Researcher: The target is methylated-DNA--protein-cysteine methyltransferase from Bacilli.

Target sequence: MLQTTYSSPLGKLILLANTDALLGVWYVDQAYLGAKYDLAKIDHSGSPILTQTTEWLDDYFSGRQPAINRLPLAPQTTPFRQQVYQILTTIPYGETMTYQQITERLTQLNHHPTGSARAVGGAVGHNPISIIIPCHRVIGKNGSLTGYAGGLNRKRKLLAFEQQN

Starting minibinder: SMALFVVPRGPDEFVIFVDVEEKDGEELERFLKKHFPKEYKKIVPDLFKVRVKGEKARKKAEKKLEKLRKKLEKLEQ

The two are predicted to dock like this:
């Protein structure tokens, strides 16, 4: 596993990858930084995956809409949260879904009642791959922001940025 | 404080993001209207972007913005 940093308009990011996939994107000052990984013990270096991720972020912040499927993602999390993140990747750039709509999509996917708005909120707040898995595109019924791993200020800025591009 | 982030948009095109504390947003916008009237855009009151074409223009824009950053830092002291 290797890590690098990326200076974004919204603060410094830590990128973590193995040889096959992107494992994490975290704001350096967020809650749950590094998830279960001990970032202090992971070498700082470049890799093909980390380079591809940097290019994806450059495209994104330039105002382009790079496809998420350009990057091999491997978020290590619960089976429930993996399903949530899979649904999040289907939310188009500049669009949003409510927590309840995601719960309905989980129920449809599993063919039985699955999750809750609160459980989806937990997944949104623990997103291990910020920006690329677009949990910032999940909002409350009234347009309230309610949760984001990088904090609500960054969520507001990402949503506003996408509305202008 | 004020932070600058430069992101390439194409082979000879760049976007400079300017992130400030909310209290400095009005002064920053006045500066951008004066120096970059057609190139800047407000994203939110405390985050702006400036599109520049060419490395020379990017460096000049960064120098101008860095002077504003230093001015804002002195006012905080």
């Amino acid at each position: 596993m290797l890590q690098t940093t990326y200076s974004s308009p919204l603060g410094k990011l830590i990128l973590l990858a193995n040889t096959d996939a992107l494992l994490g994107v975290w704001y350096v000052d967020q809650a749950y930084l590094g998830a279960k990984y001990d970032l202090a013990k992971i070498d700082h270096s470049g890799s093909p995956i980390l380079t591809q991720t940097t290019e994806w972020l450059d495209d994104y912040f330039s105002g382009r809409q790079p496809a998420i499927n350009r990057l091999p993602l491997a978020p290590q999390t619960t089976p429930f949260r993996q399903q949530v993140y899979q649904i999040l990747t289907t939310i188009p750039y500049g669009e949003t879904m409510t927590y309840q709509q995601i719960t309905e999509r989980l129920t449809q996917l599993n063919h039985h009642p699955t999750g809750s708005a609160r459980a989806v909120g937990g997944a949104v707040g623990h997103n291990p791959i910020s920006i690329i898995i677009p949990c910032h595109r999940v909002i409350g019924k009234n347009g309230s922001l309610t949760g984001y791993a990088g904090g609500l200020n960054r969520k507001r800025k990402l949503l506003a940025f996408e509305q202008q591009n | 404080s004020m932070a600058l982030f430069v992101v390439p948009r194409g082979p000879d095109e760049f976007v400079i993001f300017v992130d400030v504390e909310e209290k400095d947003g009005e002064e920053l916008e006045r500066f951008l209207k004066k120096h970059f009237p057609k190139e800047y855009k407000k994203i939110v009151p405390d985050l702006f972007k400036v599109r520049v074409k060419g490395e020379k223009a990017r460096k000049k824009a960064e120098k101008k913005l860095e002077k504003l950053r230093k001015k804002l830092e002195k006012l905080e002291q």

Modeller: All structures and binding changes here are computed predictions, not experimental observations.

Researcher: What do V7K, P8Y and K41Y do together?

Modeller: The variant is far inferior to the starting design by the score. Val7, on the binder's first strand, originally rests against target Asp58 and Phe61, and binder Pro8 also meets Asp58. Binder Lys41, on the third strand, only grazes target Gln164. The variant has no reliable placement. Putting a charge beside an aromatic ring may be costly, but the three effects cannot be separated.

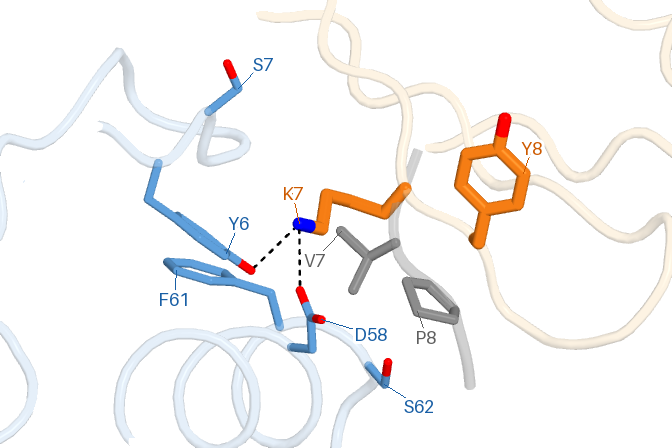
V7K and P8Y near target Asp58, Phe61 and Ser62, with old side chains gray, new ones orange and target residues blue. Dashes in these pictures mark polar contacts in a single prediction; a bond that most other predictions lack is treated as absent in the text.

Researcher: What about D19V, K42Q and V44Q?

Modeller: The modelled interface deteriorates sharply, leaving the binder's position uncertain. Beforehand, target Lys157 forms a salt bridge with Asp19 on the binder's second strand and touches Val44 on its third, while binder Lys42 hydrogen-bonds through its backbone to target Gln164. Valine cannot replace aspartate's charge, which plausibly contributes.

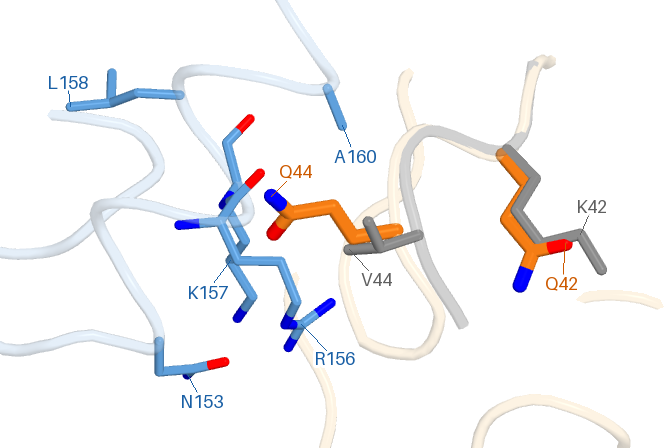
V44Q and K42Q, overlaid on the earlier pose, near target Arg156, Lys157 and Ala160.

Researcher: And F5V, K41A and I43L?

Modeller: This variant is less likely to bind, by the model, and its contacts are uncertain. In the starting binder, first-strand Phe5 lies across target Ser7, Ser8 and Pro9. Binder Ile43, on the third strand, sits against target Ala160 and Phe161, with a backbone hydrogen bond to Gln164. Both replacements remain hydrophobic, so size and shape may matter, though K41A could share the blame.

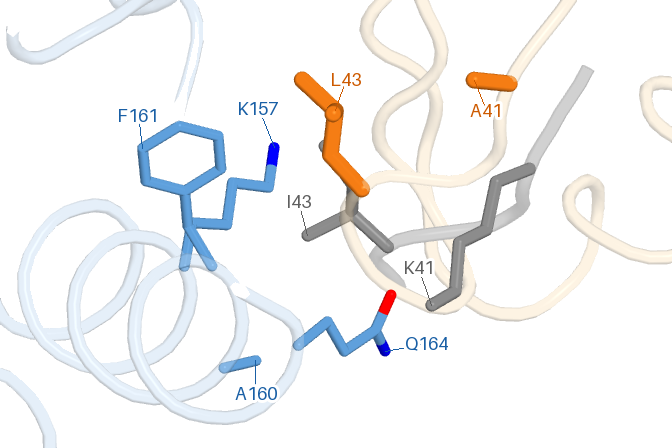
I43L and K41A beside target Ala160, Phe161 and Gln164.

Researcher: How does L4I fare?

Modeller: It is far superior by the score and becomes the running best. Neither leucine nor isoleucine at this first-strand position keeps a contact with the target, so contacts do not explain the gain. Beta-branched residues favor strands, and isoleucine might steady this one.

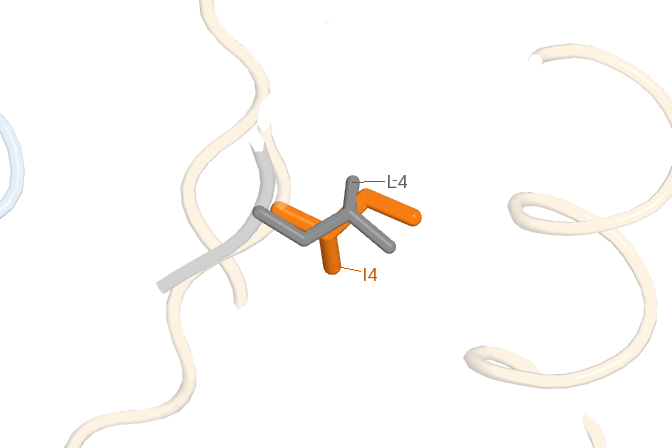
L4I, with no target residue near enough to draw.

Researcher: With Ile4 carried forward, what does F5N do?

Modeller: Binding becomes much less likely, by the model. Binder Phe5 covers target Ser8 and Pro9 in the running best, whereas the asparagine variant finds no dependable docking. In this background, a small polar amide may be a poor substitute for a ring against proline.

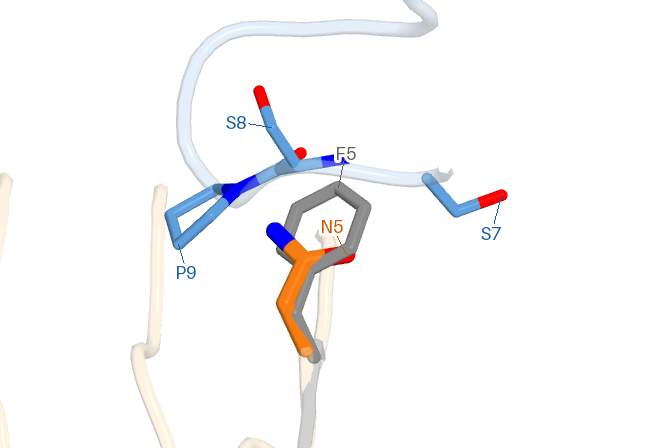
F5N, overlaid on the earlier pose, beside target Ser7, Ser8 and Pro9.

Researcher: What comes of P8D, I43T and D46P?

Modeller: The modelled interface deteriorates greatly, and no clear arrangement emerges. Binder Asp46, in a loop, normally pairs with target Arg156 and Lys157, and proline removes that charge. Threonine offers less hydrophobic surface where binder Ile43 meets target Ala160, Phe161 and Gln164, while binder Asp8 could repel target Asp58. Any of these might be responsible.

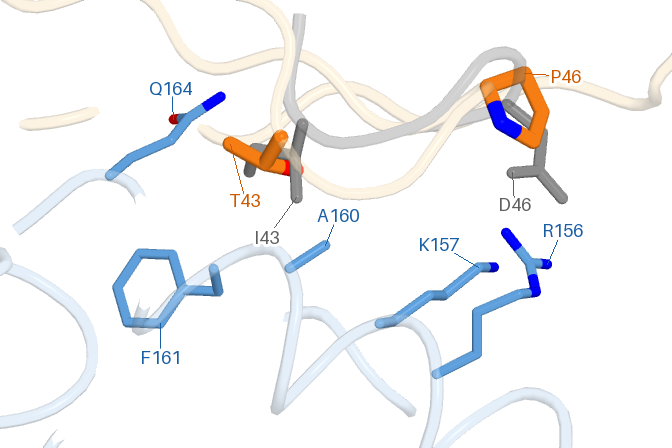
I43T and D46P, overlaid on the earlier pose, near target Arg156, Lys157, Ala160 and Phe161.

Researcher: And R9V, F17Y and K49D?

Modeller: By the score, the variant is far inferior, with no trustworthy placement. In the running best, first-strand Arg9 hydrogen-bonds to the backbone of target Ser62 and, through its own backbone, to target Arg64. The binder's second-strand Phe17 nestles against target Pro9, Phe61 and Phe161, and its fourth-strand Lys49 hydrogen-bonds to target Asn165. Losing arginine's hydrogen bond or pushing a hydroxyl into that nonpolar patch could hurt, but no mutation is isolated.

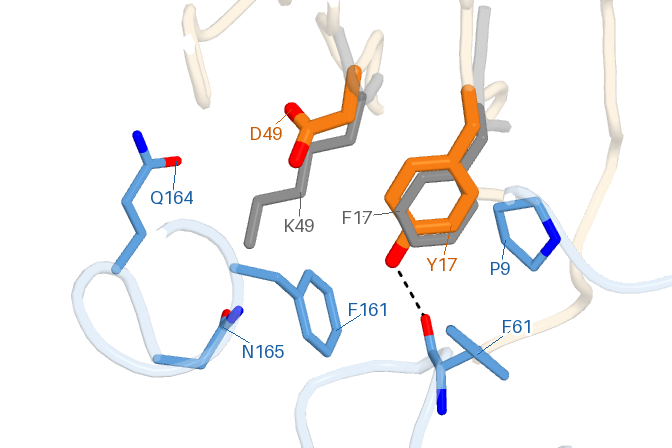
F17Y and K49D near target Pro9, Phe61, Phe161 and Asn165.

Researcher: What does F5I do?

Modeller: The modelled interface improves greatly, and Ile5 joins Ile4 in the running best. Where phenylalanine touches target Ser8 and Pro9, isoleucine also reaches Ser7. A branched hydrophobic side chain may suit both that surface and the binder's strand.

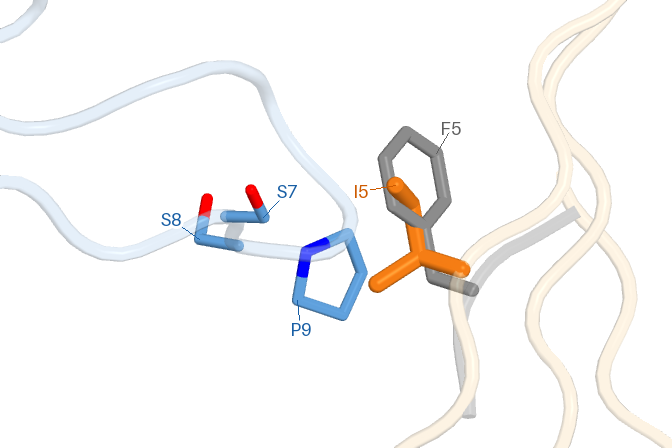
F5I beside target Ser7, Ser8 and Pro9.

Researcher: And D24H?

Modeller: It is essentially level by the score, so Asp24 stays. The position lies in the binder's first helix, and neither side chain engages the target consistently, which fits the indifference.

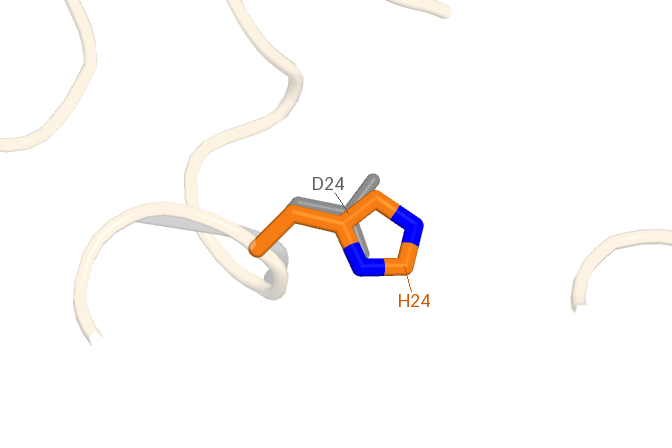
D24H, with no target residue near enough to draw.

Researcher: What about I5N, P11K and K49I?

Modeller: The variant is more likely to bind, by the model, and all three are carried forward. Binder Asn5 keeps target Pro9 but gives up Ser7 and Ser8. Binder Ile49 loses the hydrogen bond to target Asn165, and loop position 11 has no lasting contact before or after. Elsewhere, binder Lys41 and Ile43 settle against target Gln164. The backbone hydrogen bonds from binder Arg9 to target Arg64 and binder Lys42 to target Gln164 disappear, as does binder Val44's contact with target Lys157.

These shifts do not readily explain the gain. Since Asn5 does badly without the other two mutations, one or both probably compensate for it.

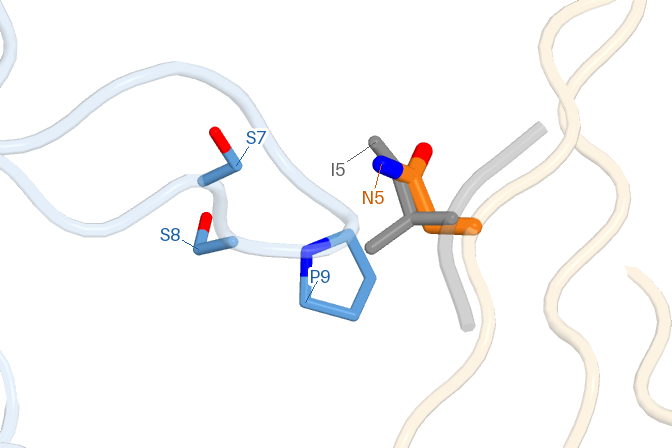
I5N beside target Ser7, Ser8 and Pro9.

Researcher: How does R9Q compare?

Modeller: It is far inferior to the running best by the score. Glutamine preserves both the packing against target Ser62 and the hydrogen bond to its backbone, but loses contact with target Arg64. Arginines can stack despite their like charges, so that contact may be worth more than the repulsion costs.

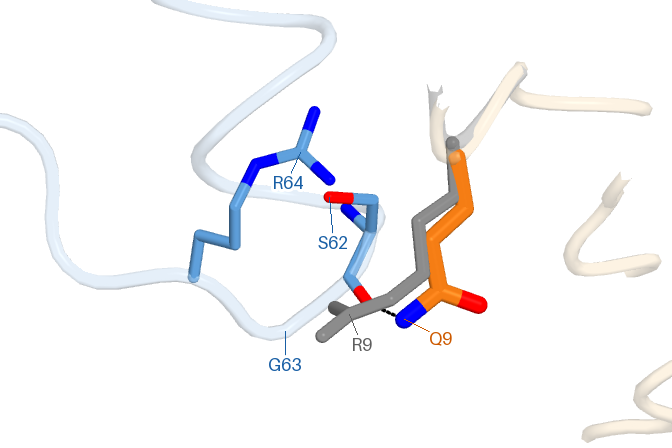
R9Q beside target Ser62, Gly63 and Arg64.

Researcher: And P8Q?

Modeller: The modelled interface deteriorates. Binder Pro8 leans on target Asp58, whereas glutamine merely brushes target Ser62. Binder Ile43 gains a backbone hydrogen bond to target Gln164, apparently too little to make up for the fit of proline's compact ring.

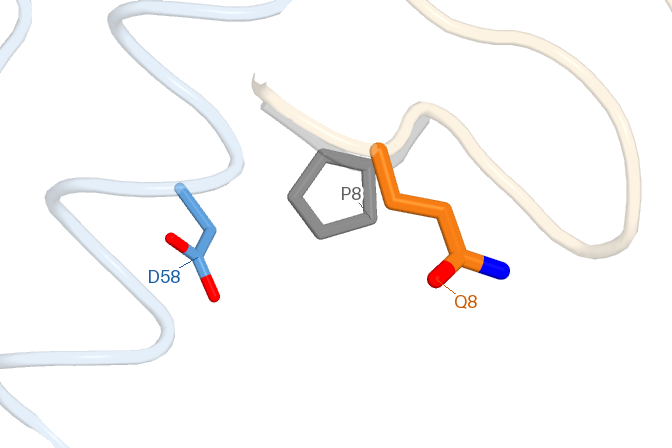
P8Q beside target Asp58.

Researcher: What happens with L47K?

Modeller: By the model, this variant is much less likely to bind, and it cannot be placed with confidence. Leu47, on the binder's fourth strand, lies against target Lys157. Leucine can pack along a lysine's hydrocarbon stem, while another positive charge would probably be repelled there.

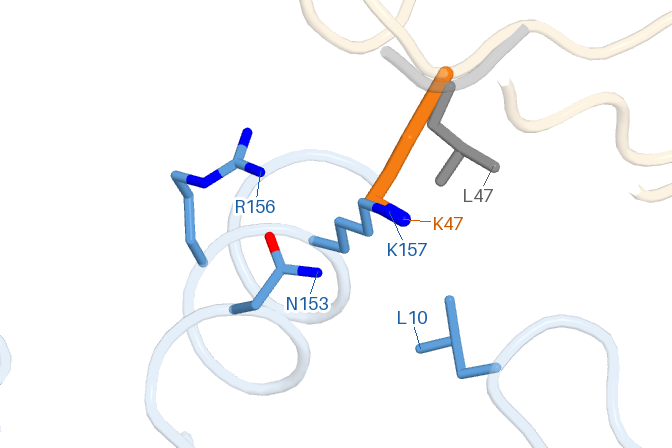
L47K, overlaid on the earlier pose, near target Leu10, Asn153, Arg156 and Lys157.

Researcher: What about N5H?

Modeller: The modelled interface is about as good as before, and Asn5 stays. Histidine keeps target Pro9, adds packing against target Ser7 and Ser8, and hydrogen-bonds to Ser7 and the Ser8 backbone. The cost of stripping water from these polar groups may cancel the benefit.

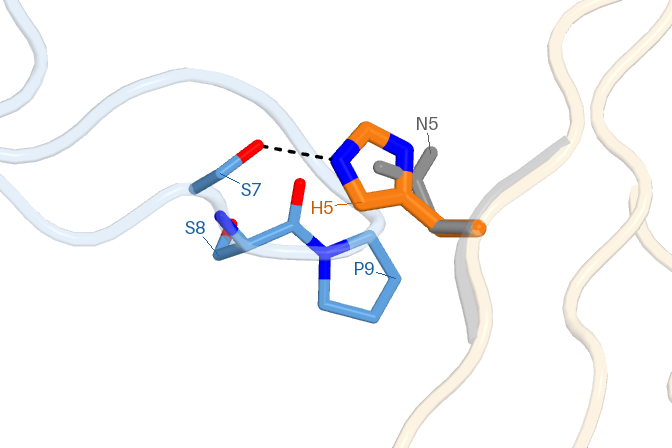
N5H beside target Ser7, Ser8 and Pro9.

Researcher: And R9N, G10D and L47A?

Modeller: The combination is far inferior by the score and has no convincing placement. Asparagine has less reach than binder Arg9 toward target Ser62 and Arg64, and alanine offers target Lys157 less surface than binder Leu47. Binder Gly10 only skims target Arg64, but its loop may need glycine's flexibility. Their separate contributions are unknown.

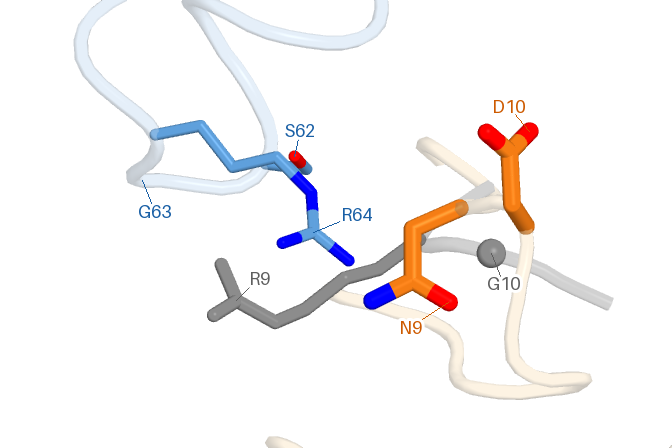
R9N and G10D, overlaid on the earlier pose, near target Ser62, Gly63 and Arg64.

Researcher: Which design is best overall?

Modeller: The one carrying L4I, F5N (by way of isoleucine), P11K and K49I. It is far superior to the start by the score, and its interface is confidently predicted.

Final sequence: SMAINVVPRGKDEFVIFVDVEEKDGEELERFLKKHFPKEYKKIVPDLFIVRVKGEKARKKAEKKLEKLRKKLEKLEQ

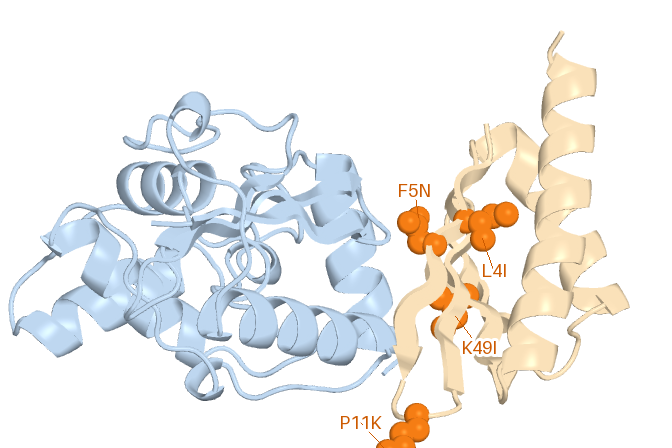
The final complex, with the target pale blue, the binder pale orange and side chains that differ from the start as orange spheres.

Researcher: What does this target want from a binder?

Modeller: The predictions favor strands that present a hydrophobic center, with binder Val7, Phe17 and Ile43 covering target Pro9, Phe61, Ala160 and Phe161. Beside it, acidic binder Asp19 and Asp46 meet the basic patch of target Arg156 and Lys157. These positions change only in combinations, so their individual importance is inferred.

Single mutations support a long arginine at binder position 9 against target Ser62 and Arg64, proline at 8 against target Asp58, and nonpolar leucine at 47 against target Lys157. Isoleucine is favored at 4 despite having no steady contact. Position 5 depends on context: isoleucine beats phenylalanine, which beats asparagine, yet alongside Lys11 and Ile49 both asparagine and histidine serve.

The predictions argue against placing positive charge near target Lys157, shortening binder Arg9 and, less directly, removing the acids or making the center polar. Extra hydrogen bonds alone do not guarantee better predicted binding.